Mutating a nanobody against a Bacteroidota host attachment protein

The starting design is a 119-residue nanobody that sits across helices and strands of a host attachment protein from Bacteroidota.

Target: MKTTKKLGIWMDHSMAHLMEFTSKHFEIETIESKLNNQEKNTNSAKSENSNFSKEKKQLFDYYKKIGEAIKNYKRVILFGPTDAKIELFNFLSEDTRFLKIKFEIKDTDKMTENQQHSFVKEYFSRA

Starting nanobody: DVQLVESGGGLVQAGGSLRLSCAASGFTFRDYGNYWGRQAPGKGREWVSGISRNGLKAAYASSVKGRFTISRDNAKNTLYLQMNNLKPEDTALYYCARFKSFGSERAYWGQGTQVTVSS

In silico complex, binder last:
């Protein structure tokens, strides 16, 4: 019997933990936003538009990288404490490659990595 | 000013249906994704359903999947939530919200419309 590829993603605006659920083992990948890594000297000299443009590009790149990592999954549960998961959903919905992925979204409080793993196992064990 | 105004709430018996509307003004509605959230008394906010700005993709909380349908009409600047087979646990203040794809912009919420489901 063919199993559906399933993925849980805990995320905020800084990082995403991609947790693949398979019948035998549980694989994890982390994708980080560059917002935190680039900041050392971005004192903005001139203009707020320049800061917004850089931030928007960094988030665009972050969401794009997540999209490339998930394009072959069939079911994805997005969870986490910030609105990043909703933003990702909106971003991916512009691209026809992702129209067939079934997304579900769950607001959660902050979670430890063990809590994240347990959430994903429980979520997909009952589906 | 950005405004989101919900309507269509009310008192309904379990098993019944309601259709909520959210009228948007003060911004270009079609440029934004939108969602419905709800808050029951004494509980935190719960995301219910979201829809992309072009209407091609929707997602639902597992607690409402199969019973609720989100839609939008960009020509009328209106977001909708069709709620079928309502249950007492669906009782909450329902609000609509606007977000962009990037996190630099603030979220905006309406004041909400009350939905009360009696057993």

Every structure and outcome here is a computer prediction of binding, with nothing measured. Numbering runs sequentially along each chain, not by an antibody scheme.

In CDR2, Arg53 forms a salt bridge with target Glu94, while Lys57 and Ala59 lie against target Phe89 and Phe103. In CDR3, Phe99 meets target Ile86, and Phe102 rests on target Lys56, Leu59 and Phe60. From the framework, Trp47 covers target Ile86 and Ile105, and Lys65 pairs with target Glu104. Each trial is made from, and compared with, the best design so far, called the parent sequence.

1. K100S shortens a CDR3 lysine that grazes target Glu87 and Asn90. The variant scores about level with the parent sequence and is not kept. Ser100 hydrogen bonds to Glu87, but such a bond may gain little over hydrogen bonding to water.

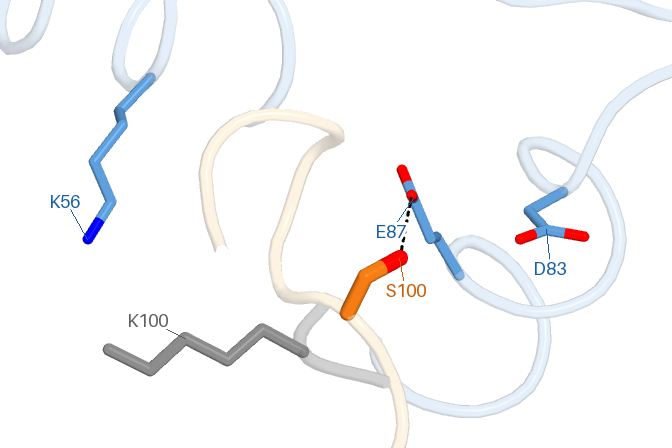
K100S with target Lys56, Asp83 and Glu87, showing the old side chain in gray, the new in orange and target residues in blue. Here and below, any dashes link polar atoms that lie close in one sampled model; the description keeps to bonds found in a majority of the models.

2. N54R+A58T changes CDR2, where Asn54 has no stable contact and Ala58 only brushes target Phe89. The result is essentially a tie, so the parent sequence stays. Arg54 just reaches target Glu94 and Thr58 remains at the margin of Phe89, probably too little contact to matter.

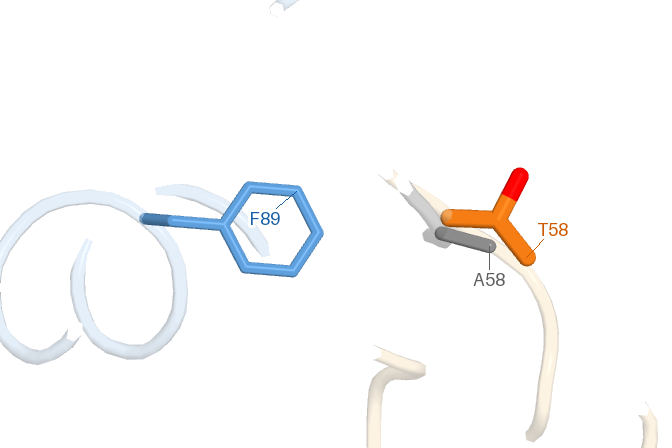
A58T beside target Phe89.

3. G55L adds a side chain at a CDR2 glycine with no lasting target contact. It scores above the parent sequence and is carried forward. Leu55 lies against the target loop at Glu94, Asp95, Thr96 and Leu99. Binder Arg53 gives up its salt bridge, the backbone at binder positions 53 and 54 bonds to Glu94, and binder Ser52 meets target Ser93. The leucine seems to seat CDR2 more closely on this loop.

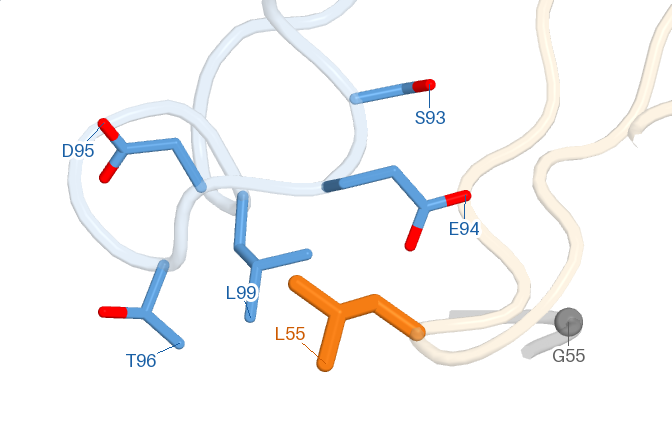
G55L with target Ser93 to Thr96 and Leu99, the old binder overlaid on the new pose.

4. K57I+F99L alters both loops. Lys57 touches target Phe89, Ser93 and Leu99 and bonds to the target backbone at Leu99 and Ile101, while binder Phe99 contacts target Ile86 and Asn90. The pair scores far below the parent sequence. No reliable pose emerges, so contacts cannot explain the drop.

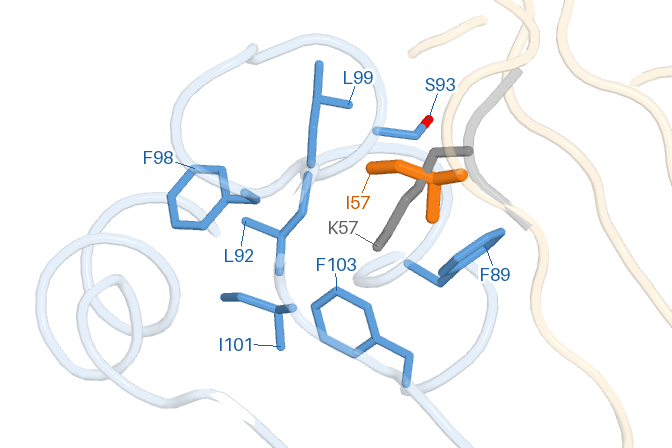
K57I among target Phe89, Ser93, Leu99 and Ile101.

5. F99L+F102I replaces the CDR3 rings that meet target Ile86 and Asn90 (Phe99) and target Lys56, Leu59, Phe60, Tyr63 and Phe91 (Phe102). This scores below the parent sequence. Binder Leu99 keeps the old partners, but Ile102 retains only Leu59 and Tyr63. CDR2 also trades its backbone bonds to target Glu94 for the Arg53 salt bridge, so the cost may come from either loop.

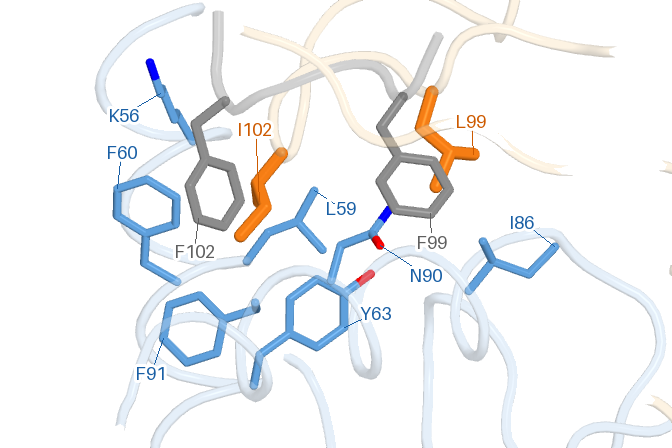
F99L+F102I with target Leu59, Phe60, Tyr63, Ile86 and Asn90.

6. A58T+K100P mutates Ala58, at the edge of target Phe89, and Lys100, which now has no steady partner. The variant comes in below the parent sequence. Thr58 adds no contact, while Pro100 reaches target Asp83 and Glu87. Again the binder's Arg53 salt bridge returns and its backbone bonds to target Glu94 disappear, which may outweigh the new packing.

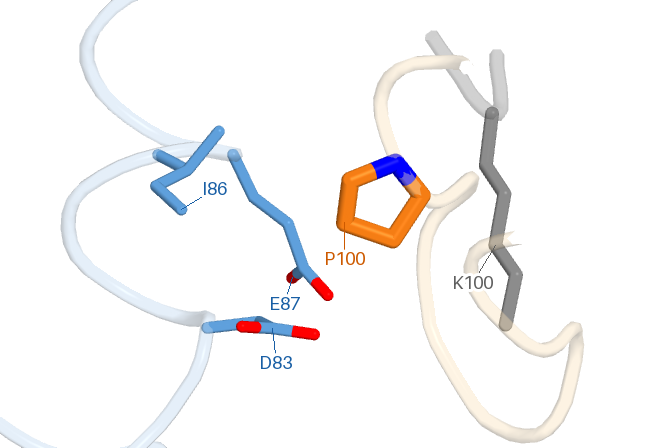
K100P near target Asp83, Ile86 and Glu87.

7. L55R+K57I takes leucine off the target's Glu94 loop and removes the lysine bonded to the backbone of target Leu99 and Ile101. Together they score below the parent sequence. Ile57 still touches target Phe89, Ser93 and Leu99, but Arg55 finds no stable contact and the backbone bonds to Glu94 go. Losing the leucine is a plausible cause, though it is not isolated here.

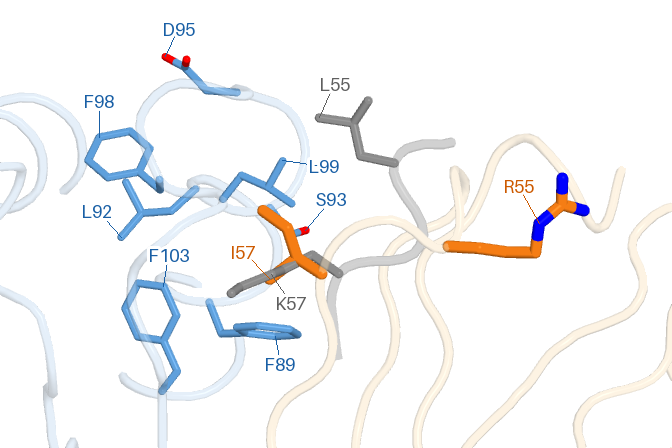
L55R+K57I with target Phe89, Ser93, Asp95 and Leu99.

8. R53G+K100P removes an arginine side chain lying against target Glu94 and replaces the unengaged Lys100. This pair scores above the parent sequence, and both mutations are kept. Gly53 preserves the backbone bond to Glu94, binder Ser52 now touches that glutamate too, and Pro100 has no steady contact. Removing arginine may eliminate the competing salt-bridged arrangement, though R53G is not tested alone.

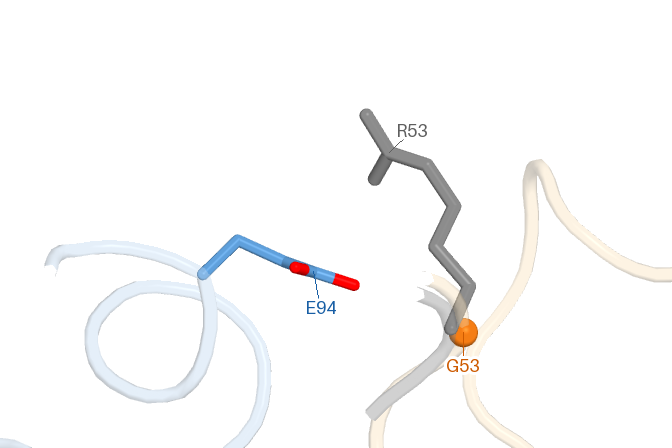
R53G beside target Glu94.

9. A58M+S101N enlarges two peripheral residues: Ala58 skims target Phe89, and Ser101 skims target Glu87 and Asn90. The variant falls far below the parent sequence. Its placement on the target is uncertain, so crowding at either site is only a guess.

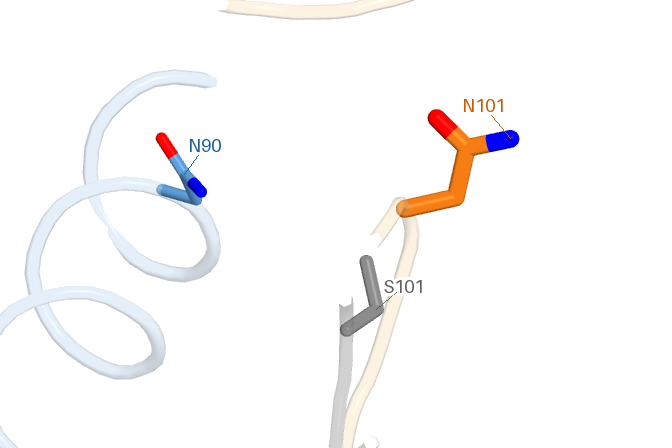
S101N beside target Asn90.

10. F99L+F102I is tried on the current parent sequence, where Phe99 touches target Ile86 and Phe102 touches target Leu59, Phe60, Tyr63 and Phe91. This time the pair scores above it and is carried forward. Ile102 holds that whole patch, binder Leu99 moves onto target Phe89 and Asn90, and binder Pro100 settles against target Ile86 and Glu87. Only Gly53 and Pro100 distinguish this design from trial 5, so they apparently let the smaller side chains fit differently.

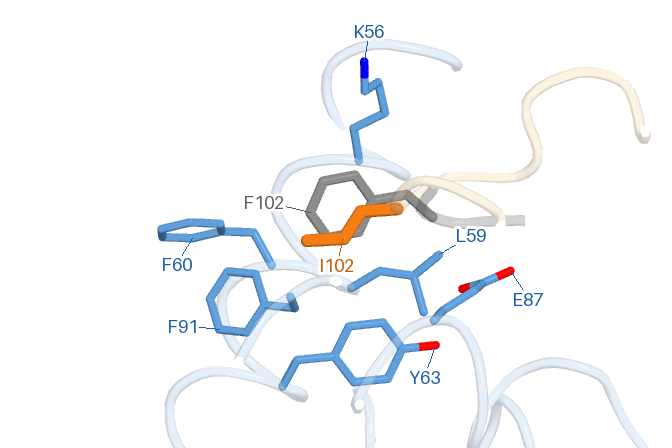
F102I among target Leu59, Phe60, Tyr63 and Phe91.

11. N54R+K57I changes Asn54, whose backbone bonds to target Glu94, and Lys57, which touches target Phe89, Ser93, Leu99 and Phe103 and bonds to the nearby backbone. The variant scores above the parent sequence and replaces it. Arg54 keeps its backbone bond, Ile57 packs against Phe89, Ser93 and Leu99, and binder Ala59 gains target Ile105. Isoleucine may suit this largely nonpolar surface, but trials 4 and 7 suggest that any benefit depends on the surrounding sequence.

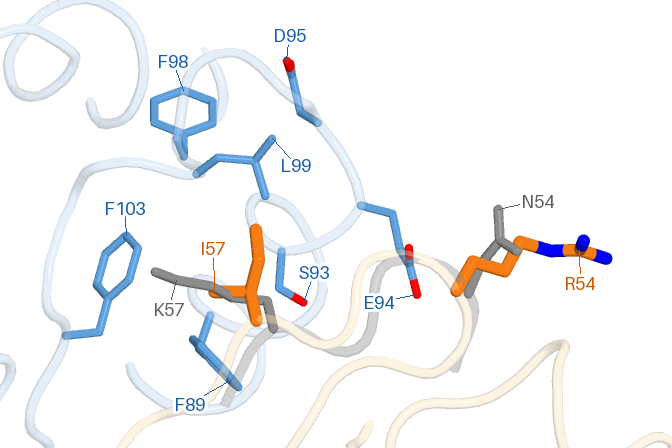
N54R+K57I with target Phe89, Ser93, Glu94 and Leu99.

12. L55H+I57Y puts rings in place of Leu55, on target Glu94 to Thr96, and Ile57, on target Phe89, Ser93 and Leu99. It scores below the parent sequence. Both new residues pack against the target and bond to its backbone, yet binder Ser52 loses target Ser93 and binder Trp47 loses target Phe89. The rings probably make their contacts at their neighbors' expense.

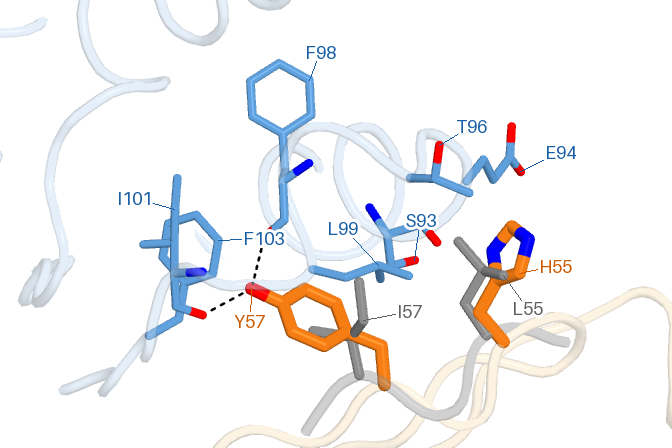
L55H+I57Y with target Ser93, Glu94, Leu99 and Phe103.

13. I57A+L99S shrinks two binder residues that share target Phe89, with position 57 also touching target Ser93 and Leu99, and position 99 target Asn90. The result lands far below the parent sequence. Ala57 keeps only Ser93, Ser99 hydrogen bonds to Asn90, and binder Trp47 also leaves Phe89. Uncovering that hydrophobic ring is the likely cost.

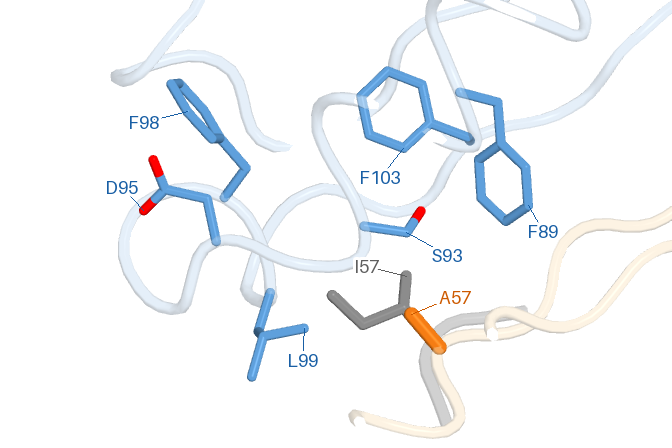
I57A with target Phe89, Ser93 and Leu99.

14. R54M replaces an arginine that engages target Glu94 through its backbone. It scores roughly the same as the parent sequence, and arginine stays. Met54 keeps the bond and adds packing against Glu94, suggesting that the backbone matters more here than the charge.

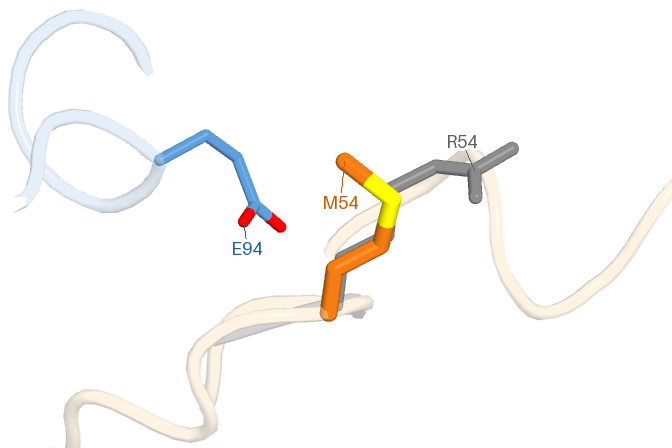
R54M beside target Glu94.

15. G50Q+L55Y adds bulk at Gly50, in faint contact with target Phe89, and at Leu55, on target Glu94 to Thr96. This combination scores far below the parent sequence. Gln50 reaches target Ile86 and Phe89, and Tyr55 touches the target loop without the backbone bond to Glu94. Binder Trp47, Ser52 and Ala59 all lose contacts, so either larger residue may be wedging the surfaces apart.

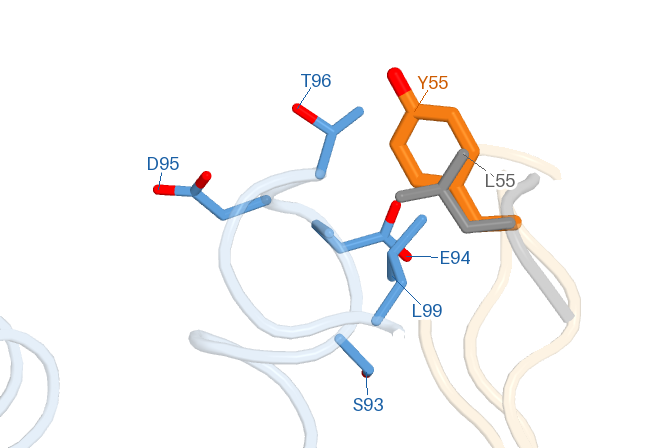
L55Y with target Ser93 to Thr96 and Leu99.

16. A58T alone changes an alanine that lightly brushes target Phe89 and Phe103. It about matches the parent sequence and is not adopted. Thr58 is just as peripheral, which suggests room for a small side chain but little to gain.

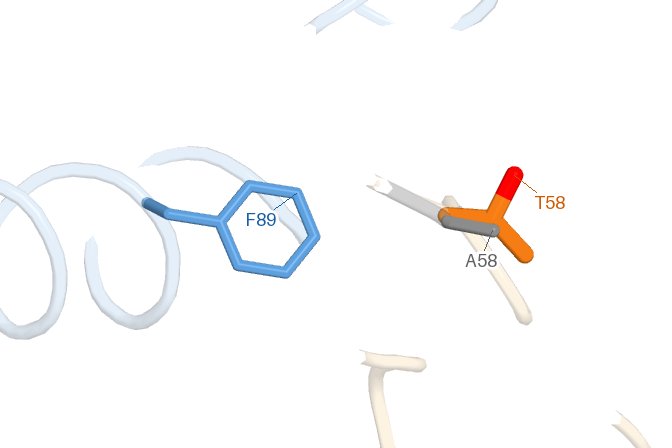
A58T next to target Phe89.

17. S52E+P100Y replaces Ser52, which lies against target Ser93 and Glu94 and bonds to the Ser93 backbone, and Pro100, which touches target Ile86 and Glu87 and bonds through its backbone to target Asn90. The variant scores far below the parent sequence. With no trustworthy pose, charge repulsion near Glu94 and crowding by tyrosine are only possibilities.

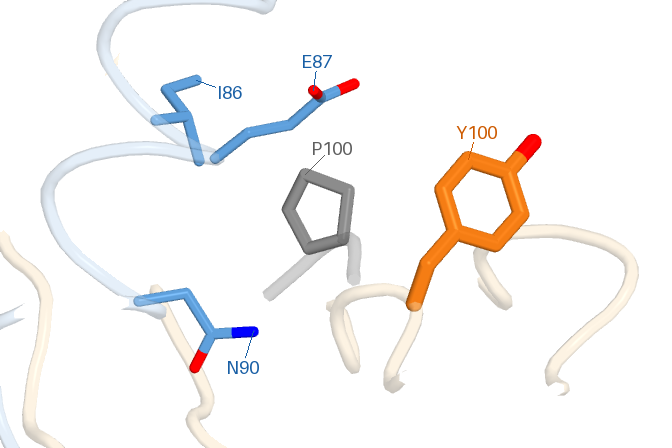
P100Y with target Ile86, Glu87 and Asn90, the variant overlaid on the earlier pose.

18. L55E swaps in an acid for the leucine on target Glu94, Asp95 and Thr96. It scores below the parent sequence. Glu55 makes no lasting contact, and binder Ser52 and Arg54 lose their hydrogen bonds to the target. Lost nonpolar packing, perhaps worsened by repulsion from the acidic loop, probably loosens CDR2.

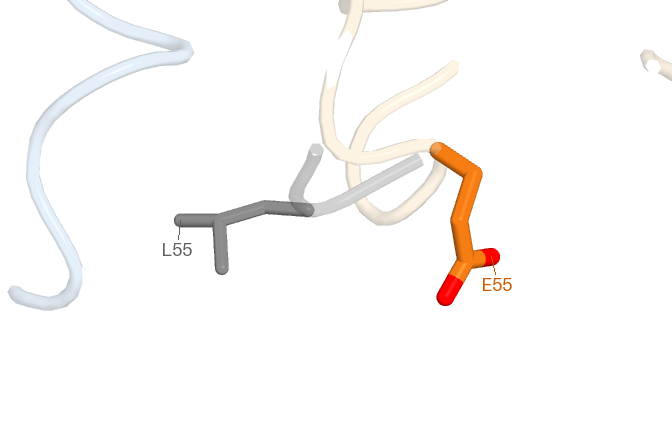
L55E, with the old binder overlaid on the new pose.

The best design comes from trial 11. It carries R53G+N54R+G55L+K57I+F99L+K100P+F102I and scores far above the start, with a confidently predicted interface.

Final nanobody: DVQLVESGGGLVQAGGSLRLSCAASGFTFRDYGNYWGRQAPGKGREWVSGISGRLLIAAYASSVKGRFTISRDNAKNTLYLQMNNLKPEDTALYYCARLPSIGSERAYWGQGTQVTVSS

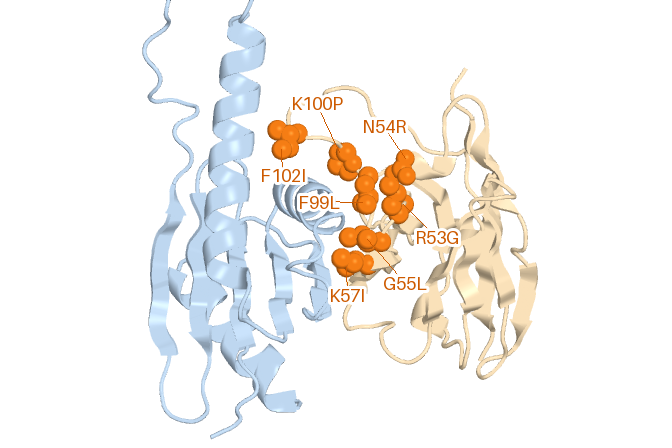
The final complex, with the target pale blue, the binder pale orange and side chains that differ from the start as orange spheres.

The predictions favor a binder whose CDR2 backbone, at positions 53 to 55, hydrogen bonds to target Glu94. Leucine at 55 is the only mutation that improves predicted binding on its own. Small residues at 52 and 53 accompany it, while 54 tolerates varied side chains.

They also favor nonpolar cover over target Phe89 and its neighbors, supplied by binder Trp47, Ile57, Ala59 and Leu99. Binder Pro100 sits on target Ile86 and Glu87, and binder Ile102 on target Leu59, Phe60, Tyr63 and Phe91. In the framework, Tyr60 pairs backbone to backbone with target Phe103 and Ile105, and Lys65 keeps its salt bridge to target Glu104.

The predictions disfavor charge at binder position 55. On the evidence of paired mutations only, they also disfavor rings at 55 and 57, trimming 57 and 99 together, and large side chains at 50, 52 or 58. The residues favored at 57, 99, 100 and 102 all appear in lower-scoring variants too, so their predicted value depends on the rest of the interface.